Shaping a minibinder against a bacterial cupin domain

A tryptophan, with its broad aromatic ring, stands out among the strands that form this binding site. The target is a bacterial (S)-ureidoglycine aminohydrolase cupin domain-containing protein, and the binder is a 94-residue miniprotein. All structures and outcomes here are computed, with nothing measured in a laboratory.

Target sequence: MSDSTPAIRLERDLSPARRAELGVEGWPLWKDAVGSRTLTVDAAEHSYLLDGSVTLTPEGGAPVTAARGDLVVIPAGACRWEVHAAVRRHYRSEALTPACCIL

Starting binder: GNFLDVSGLRYDEKKKSYSLVARDDKGRPVNVEARLMESADKTYYYYMIEASVGDNTFRHSPARVLKTASAAEIERRIKRRIRRLLRRVRRALQ

Folding the sequences together gives this model.
Amino acid sequence: MSDSTPAIRLERDLSPARRAELGVEGWPLWKDAVGSRTLTVDAAEHSYLLDGSVTLTPEGGAPVTAARGDLVVIPAGACRWEVHAAVRRHYRSEALTPACCIL
Amino acid sequence: GNFLDVSGLRYDEKKKSYSLVARDDKGRPVNVEARLMESADKTYYYYMIEASVGDNTFRHSPARVLKTASAAEIERRIKRRIRRLLRRVRRALQ
């Protein structure tokens, strides 16, 4: 029996050096209101939380709670979002390709 | 009408967003929004498209387009991504 469970990757309280290495301040800003929803994405998404808190439960997986200063990587597919305090975050999709060749 | 018919797409200049309400074959409203956001260097728009039905949201990964692209070109790109997203929504709700 194969064990293939989607998982949230969590890196807590990123240092300034780590933020610079990843370039998180260059990622677009997004907001999520308090409430719950199931979000289905077509590619893995990286989120660095500036404010708020959220519990993320990938389909078939264990919940992970993230808050200010945390980076989460959410796998492609369905994930339950329970936003406890309104979230502000820098967001990047792994599917985003550079548009530099279309100038 | 046709679930994949995106000709009713509307743009709201104040919100910098496109919107559409599609209806599936059971009459459920599927609310589509595509938001434009400037890149940090102000040369691109990013656009990300979400479709919501009930408490389910489906997101297509974001893309970029040069701000110098025509409004018609931007709209064509957004409509294409909306149709792709709506096909995923239809499969998921079957």

At the outset, the binder's fifth strand pairs with the target backbone at Thr38 and Thr40, while binder Arg35, Met37 and Met48 lie against target Trp30. Each round mutates the baseline, meaning the best binder so far, and is compared with it.

1. What does Ala40Gln + Arg59Gln + Arg64Ala + Glu73Val do? Prediction: it comes out ahead and becomes the baseline. In the fifth strand, Gln59 gives up a salt bridge to target Glu45 but also removes a positive charge near target Arg37 and Arg89, plausibly easing repulsion. Loop residue Gln40 gains contacts, including a backbone hydrogen bond to target Gly26. Ala64 loses contact with target Pro98 and Ala99, and Val73 stays off the interface. The pose shifts, and no single mutation can claim the credit.

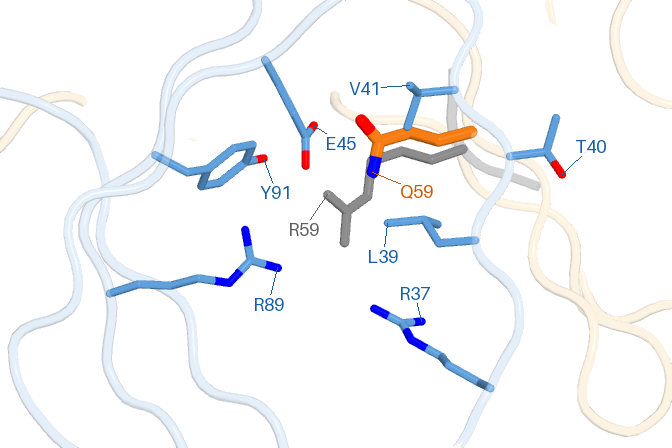
Arg59Gln near target Arg37, Glu45 and Arg89, with the old side chain gray, the new one orange and target residues blue. Dashes in these pictures mark polar contacts in a single prediction; the text counts only contacts that most of the models share.

2. How does Gln40Asp + Pro62Tyr + Ala69Asp + Val73Met fare? Prediction: a large loss. The model cannot place this binder reliably. Asp40 might be repelled by target Glu25, or Tyr62 might crowd the spot where proline meets target Ser93 and Leu96, but both are guesses.

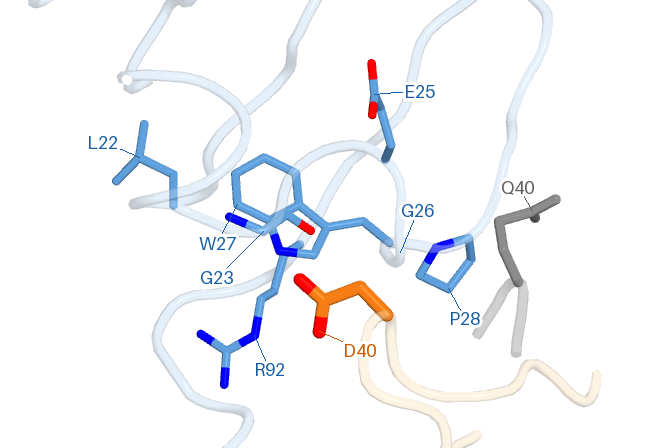
Gln40Asp, overlaid on the baseline pose, near target Glu25, Gly26 and Pro28.

3. What happens with Arg77Pro, in the binder's helix? Prediction: it falls far behind. Arginine rests against target Leu103, whereas proline meets Ile102 instead. Proline lacks the backbone NH that a helix relies on, so distortion may contribute.

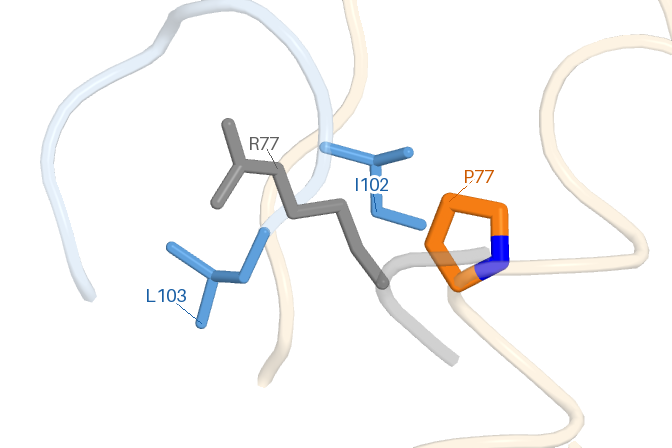
Arg77Pro beside target Ile102 and Leu103.

4. What about Asp55Ser, in the loop before the fifth strand? Prediction: strongly unfavorable. Aspartate forms a salt bridge with target Arg80 and a backbone hydrogen bond with target Thr38. Serine keeps neither and the pose moves, suggesting that this loop helps anchor the strand pairing.

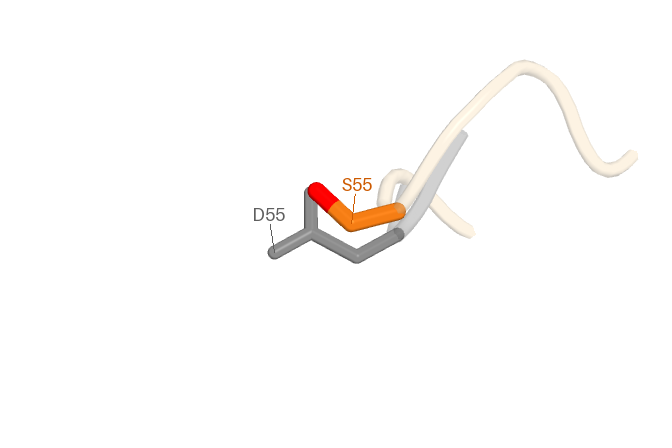
Asp55Ser, with the old binder overlaid on the new pose.

5. Where does Glu38Leu + Gln40Asn + Tyr46Arg + Arg77Phe land? Prediction: far behind. Asn40 only grazes target Gly26, Leu38 makes no lasting contact, and Phe77 trades target Leu103 for Cys101. Arg46 still reaches target Pro28 and Leu96, but brings a charge to a greasy patch. The blame cannot be divided.

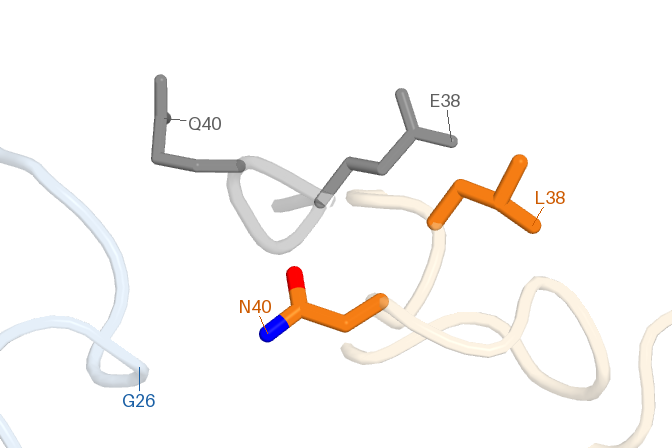
Gln40Asn and Glu38Leu near target Gly26, with the old binder overlaid on the new pose.

6. What follows from Arg35Glu, in the third strand? Prediction: it is very harmful. The contact with target Trp30 disappears and the pose shifts. A long, positive side chain suits the electron-rich face of a tryptophan, which probably explains why the shorter, negative glutamate cannot substitute.

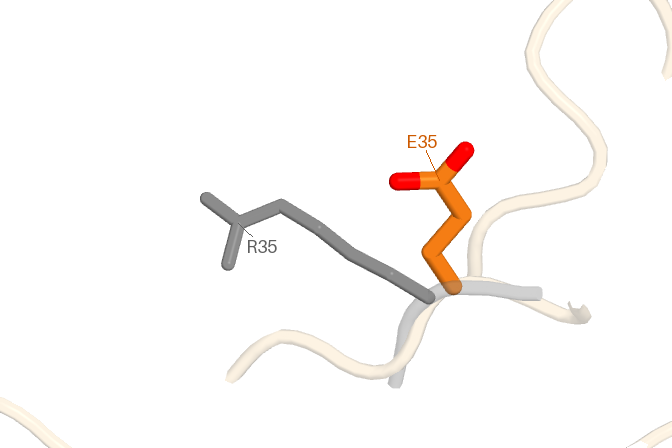
Arg35Glu, with the old binder overlaid on the new pose.

7. How does Met37Val + Gln59Arg + Leu66Met + Arg88Leu compare? Prediction: a large loss. Val37 loses target Pro28 and Trp30, Met66 loses target Leu103, and Leu88 cannot keep the salt bridge to target Asp42. Arg59 regains its bridge to target Glu45, along with its positive neighbors. Any of these could matter.

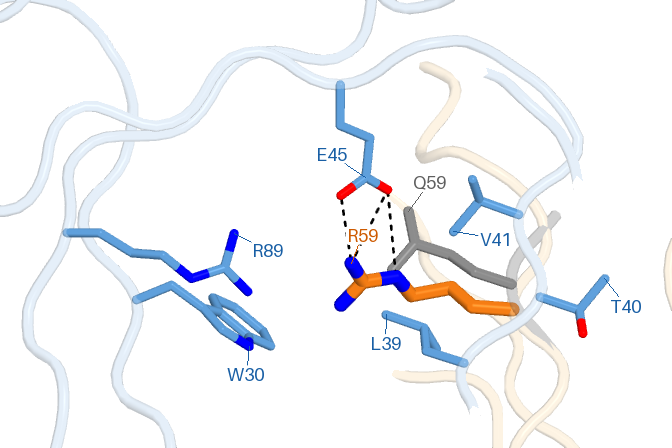
Gln59Arg among target Leu39, Glu45 and Arg89.

8. What does Gln40Met + Tyr46Met + Gln59Val + His60Arg bring? Prediction: it comes out well behind, by a large margin. Arg60 adds a salt bridge to target Asp42, and Val59 touches target Leu39 and Val41. Met46 keeps tyrosine's partners, but Met40 retains only target Gly26, without the hydrogen bond. The contacts do not clearly explain so steep a drop.

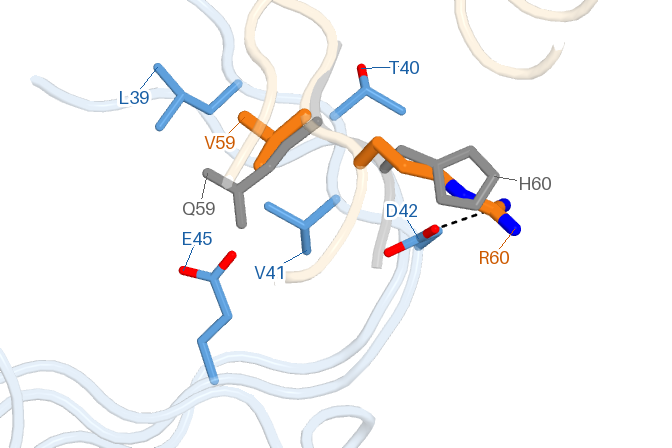
Gln59Val and His60Arg near target Leu39, Val41 and Asp42.

9. What is the effect of Arg77Asn? Prediction: strongly unfavorable. Asparagine makes no lasting contact where arginine reaches target Leu103. Taken with proline, this suggests that short side chains serve this helix position poorly.

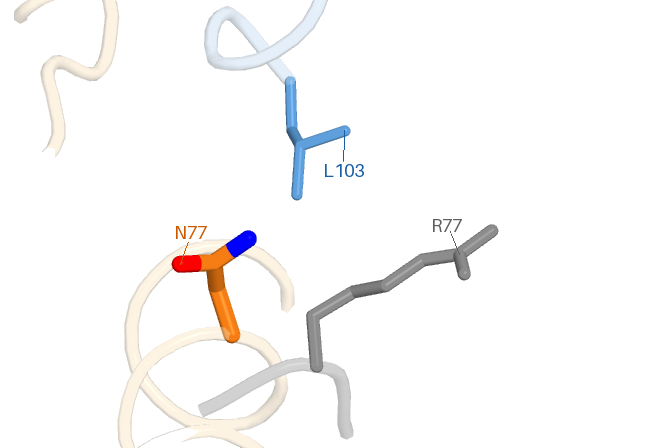
Arg77Asn near target Leu103.

10. How does Glu38Trp + Tyr46Met + Pro62Val + Val65Phe turn out? Prediction: far behind. Phe65 gains target Leu103, but Trp38 merely brushes target Pro28, and Val62 has little of proline's contact with target Ser93 and Leu96. Met46 again meets target Pro28 and Leu96. Added bulk does not pay off here, though the cause is not isolated.

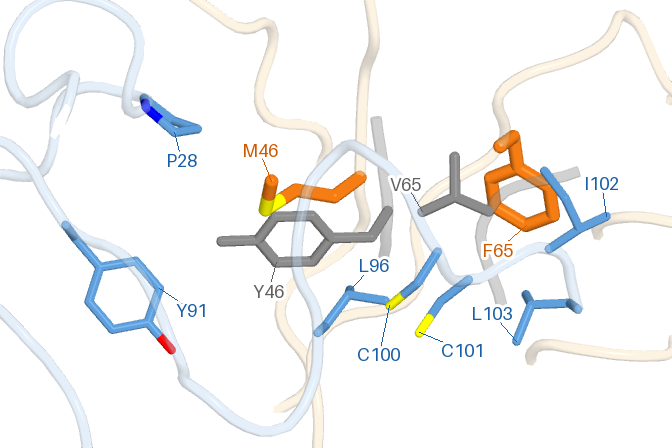
Tyr46Met and Val65Phe with target Pro28, Leu96 and Leu103.

11. What does Tyr44Met do in the fourth strand? Prediction: it is harmful, though less so than the earlier losses. Tyrosine lies against target Leu96, while methionine only skims target Cys101. A rigid ring may fit this loop of the target better than a flexible chain.

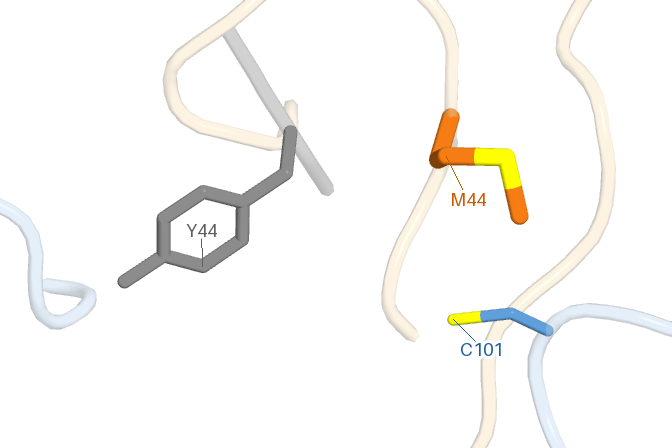
Tyr44Met near target Cys101, with the old binder overlaid on the new pose.

12. What comes of Asp55Asn + Gln59Thr + Leu66Lys + Arg77Tyr? Prediction: harmless, with no real gain, so the baseline stays. Asn55 loses the bridge to target Arg80 but, unlike serine, keeps the backbone bond to target Thr38, which may be the more important link. Thr59 preserves the strand pairing, Lys66 leaves target Leu103, and Tyr77 finds target Ala99. The pose shifts, so gains and losses may cancel.

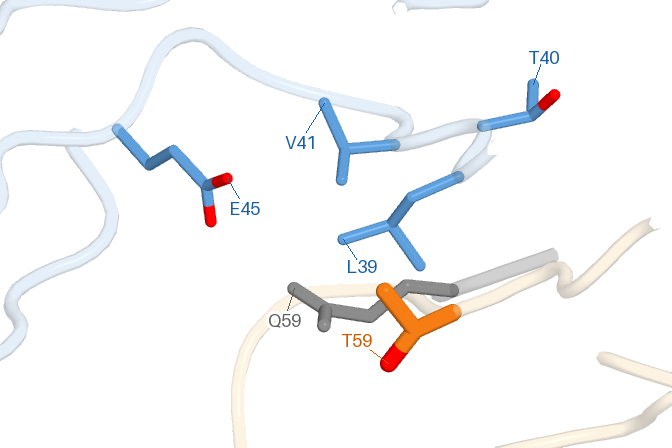
Gln59Thr beside target Leu39, Thr40 and Val41.

13. What about Thr57Glu, in the fifth strand? Prediction: a large loss. No trustworthy pose emerges. Threonine hydrogen-bonds to target Arg37, nestles against Leu39 and pairs through its backbone with Thr38 and Thr40. Although glutamate could attract the arginine, a compact, strand-favoring residue seems to fit better.

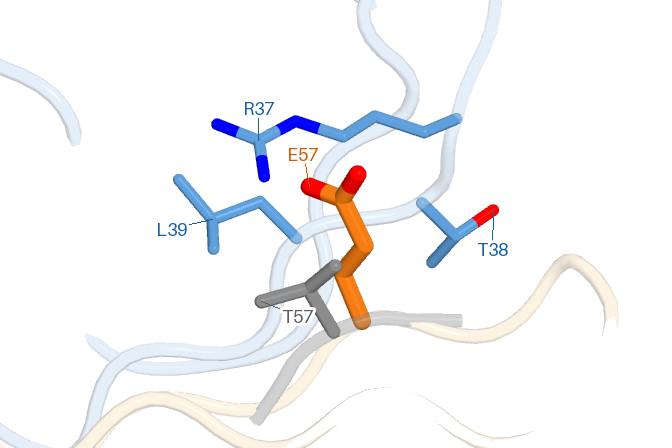
Thr57Glu, overlaid on the baseline pose, with target Arg37, Thr38 and Leu39.

14. What happens with Thr43Asp, in a binder loop? Prediction: a gain, and this becomes the baseline. Neither residue holds a contact with the target, so the effect is presumably indirect. Nearby, binder Glu38 gains a backbone hydrogen bond to target Leu29, and binder Ser39 settles against target Pro28. Binder Gln40 lets go of target Gly26 and Leu29, so losing those contacts need not be costly.

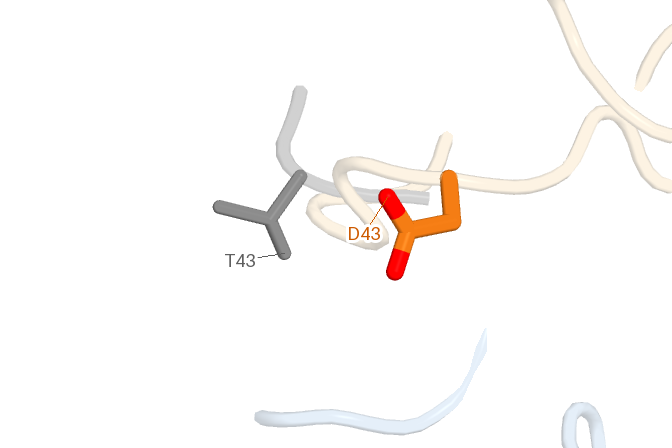
Thr43Asp, with the old binder overlaid on the new pose.

15. How does Glu38Lys + Tyr44Phe + Arg77Leu + Arg88Gly fare? Prediction: strongly unfavorable. Lys38 keeps the backbone bond to target Leu29. However, Phe44 lacks the hydroxyl that likely bonds to the backbone of target Ala99, Leu77 loses the hydrogen bond to target Leu103, and Gly88 loses target Asp42. The pose moves, and the damage may be shared.

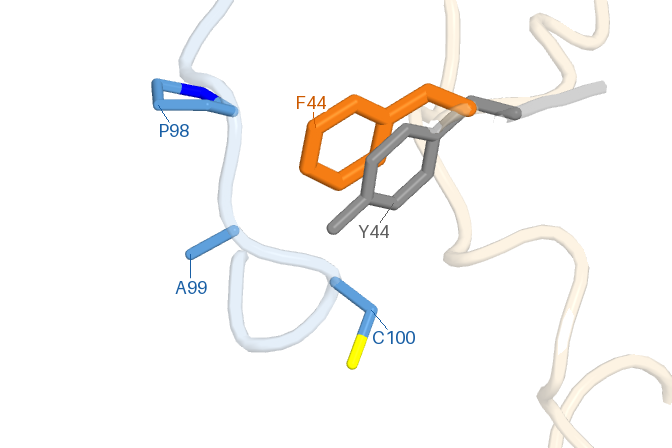
Tyr44Phe near target Pro98, Ala99 and Cys100.

16. What does Gln40Asn do by itself? Prediction: essentially neutral, and it is not kept. Glutamine now only grazes target Glu25, while asparagine hydrogen-bonds to that residue's backbone. Either amide appears acceptable in this version of the loop.

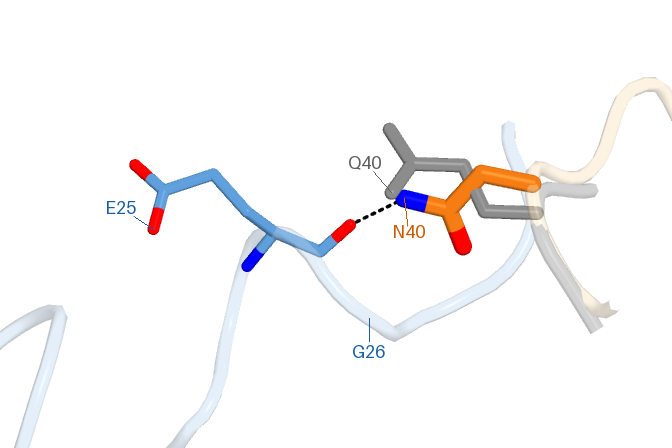
Gln40Asn beside target Glu25 and Gly26.

The best design carries Ala40Gln + Thr43Asp + Arg59Gln + Arg64Ala + Glu73Val, from rounds 1 and 14. It comes out far ahead of the starting binder in the prediction, with a confidently modelled interface.

Final binder: GNFLDVSGLRYDEKKKSYSLVARDDKGRPVNVEARLMESQDKDYYYYMIEASVGDNTFQHSPAAVLKTASAAVIERRIKRRIRRLLRRVRRALQ

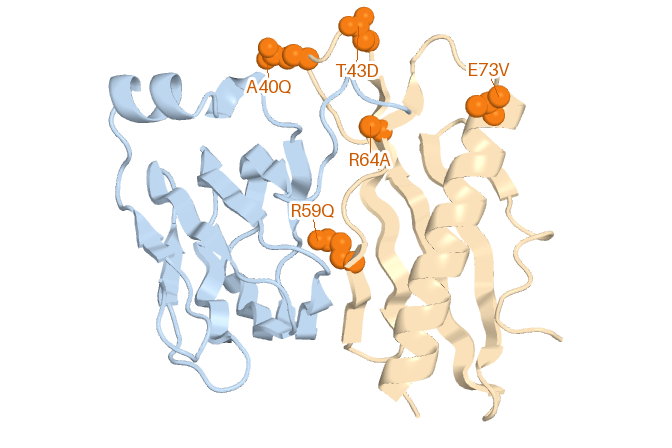
The final complex, with the target pale blue, the binder pale orange and the mutated side chains as orange spheres.

The predictions favor a binder that pairs with the target strand at Thr38 and Thr40. That means a compact threonine at binder position 57, and at 55 a residue that preserves the backbone bond: aspartate, or possibly asparagine. A neutral polar residue at 59 appears to suit the neighboring target arginines, although it is never tested alone.

Around target Trp30, Pro28 and Tyr91, the favored designs keep binder Arg35 and the nonpolar surfaces of Met37, Tyr46 and Met48. Toward the target's C-terminus, they keep Tyr44 and a long side chain at 77, preferably arginine. Aspartate at 43 is favored despite making no direct contact.

The predictions argue against glutamate at binder positions 35 and 57, serine at 55, methionine at 44, and proline or asparagine at 77.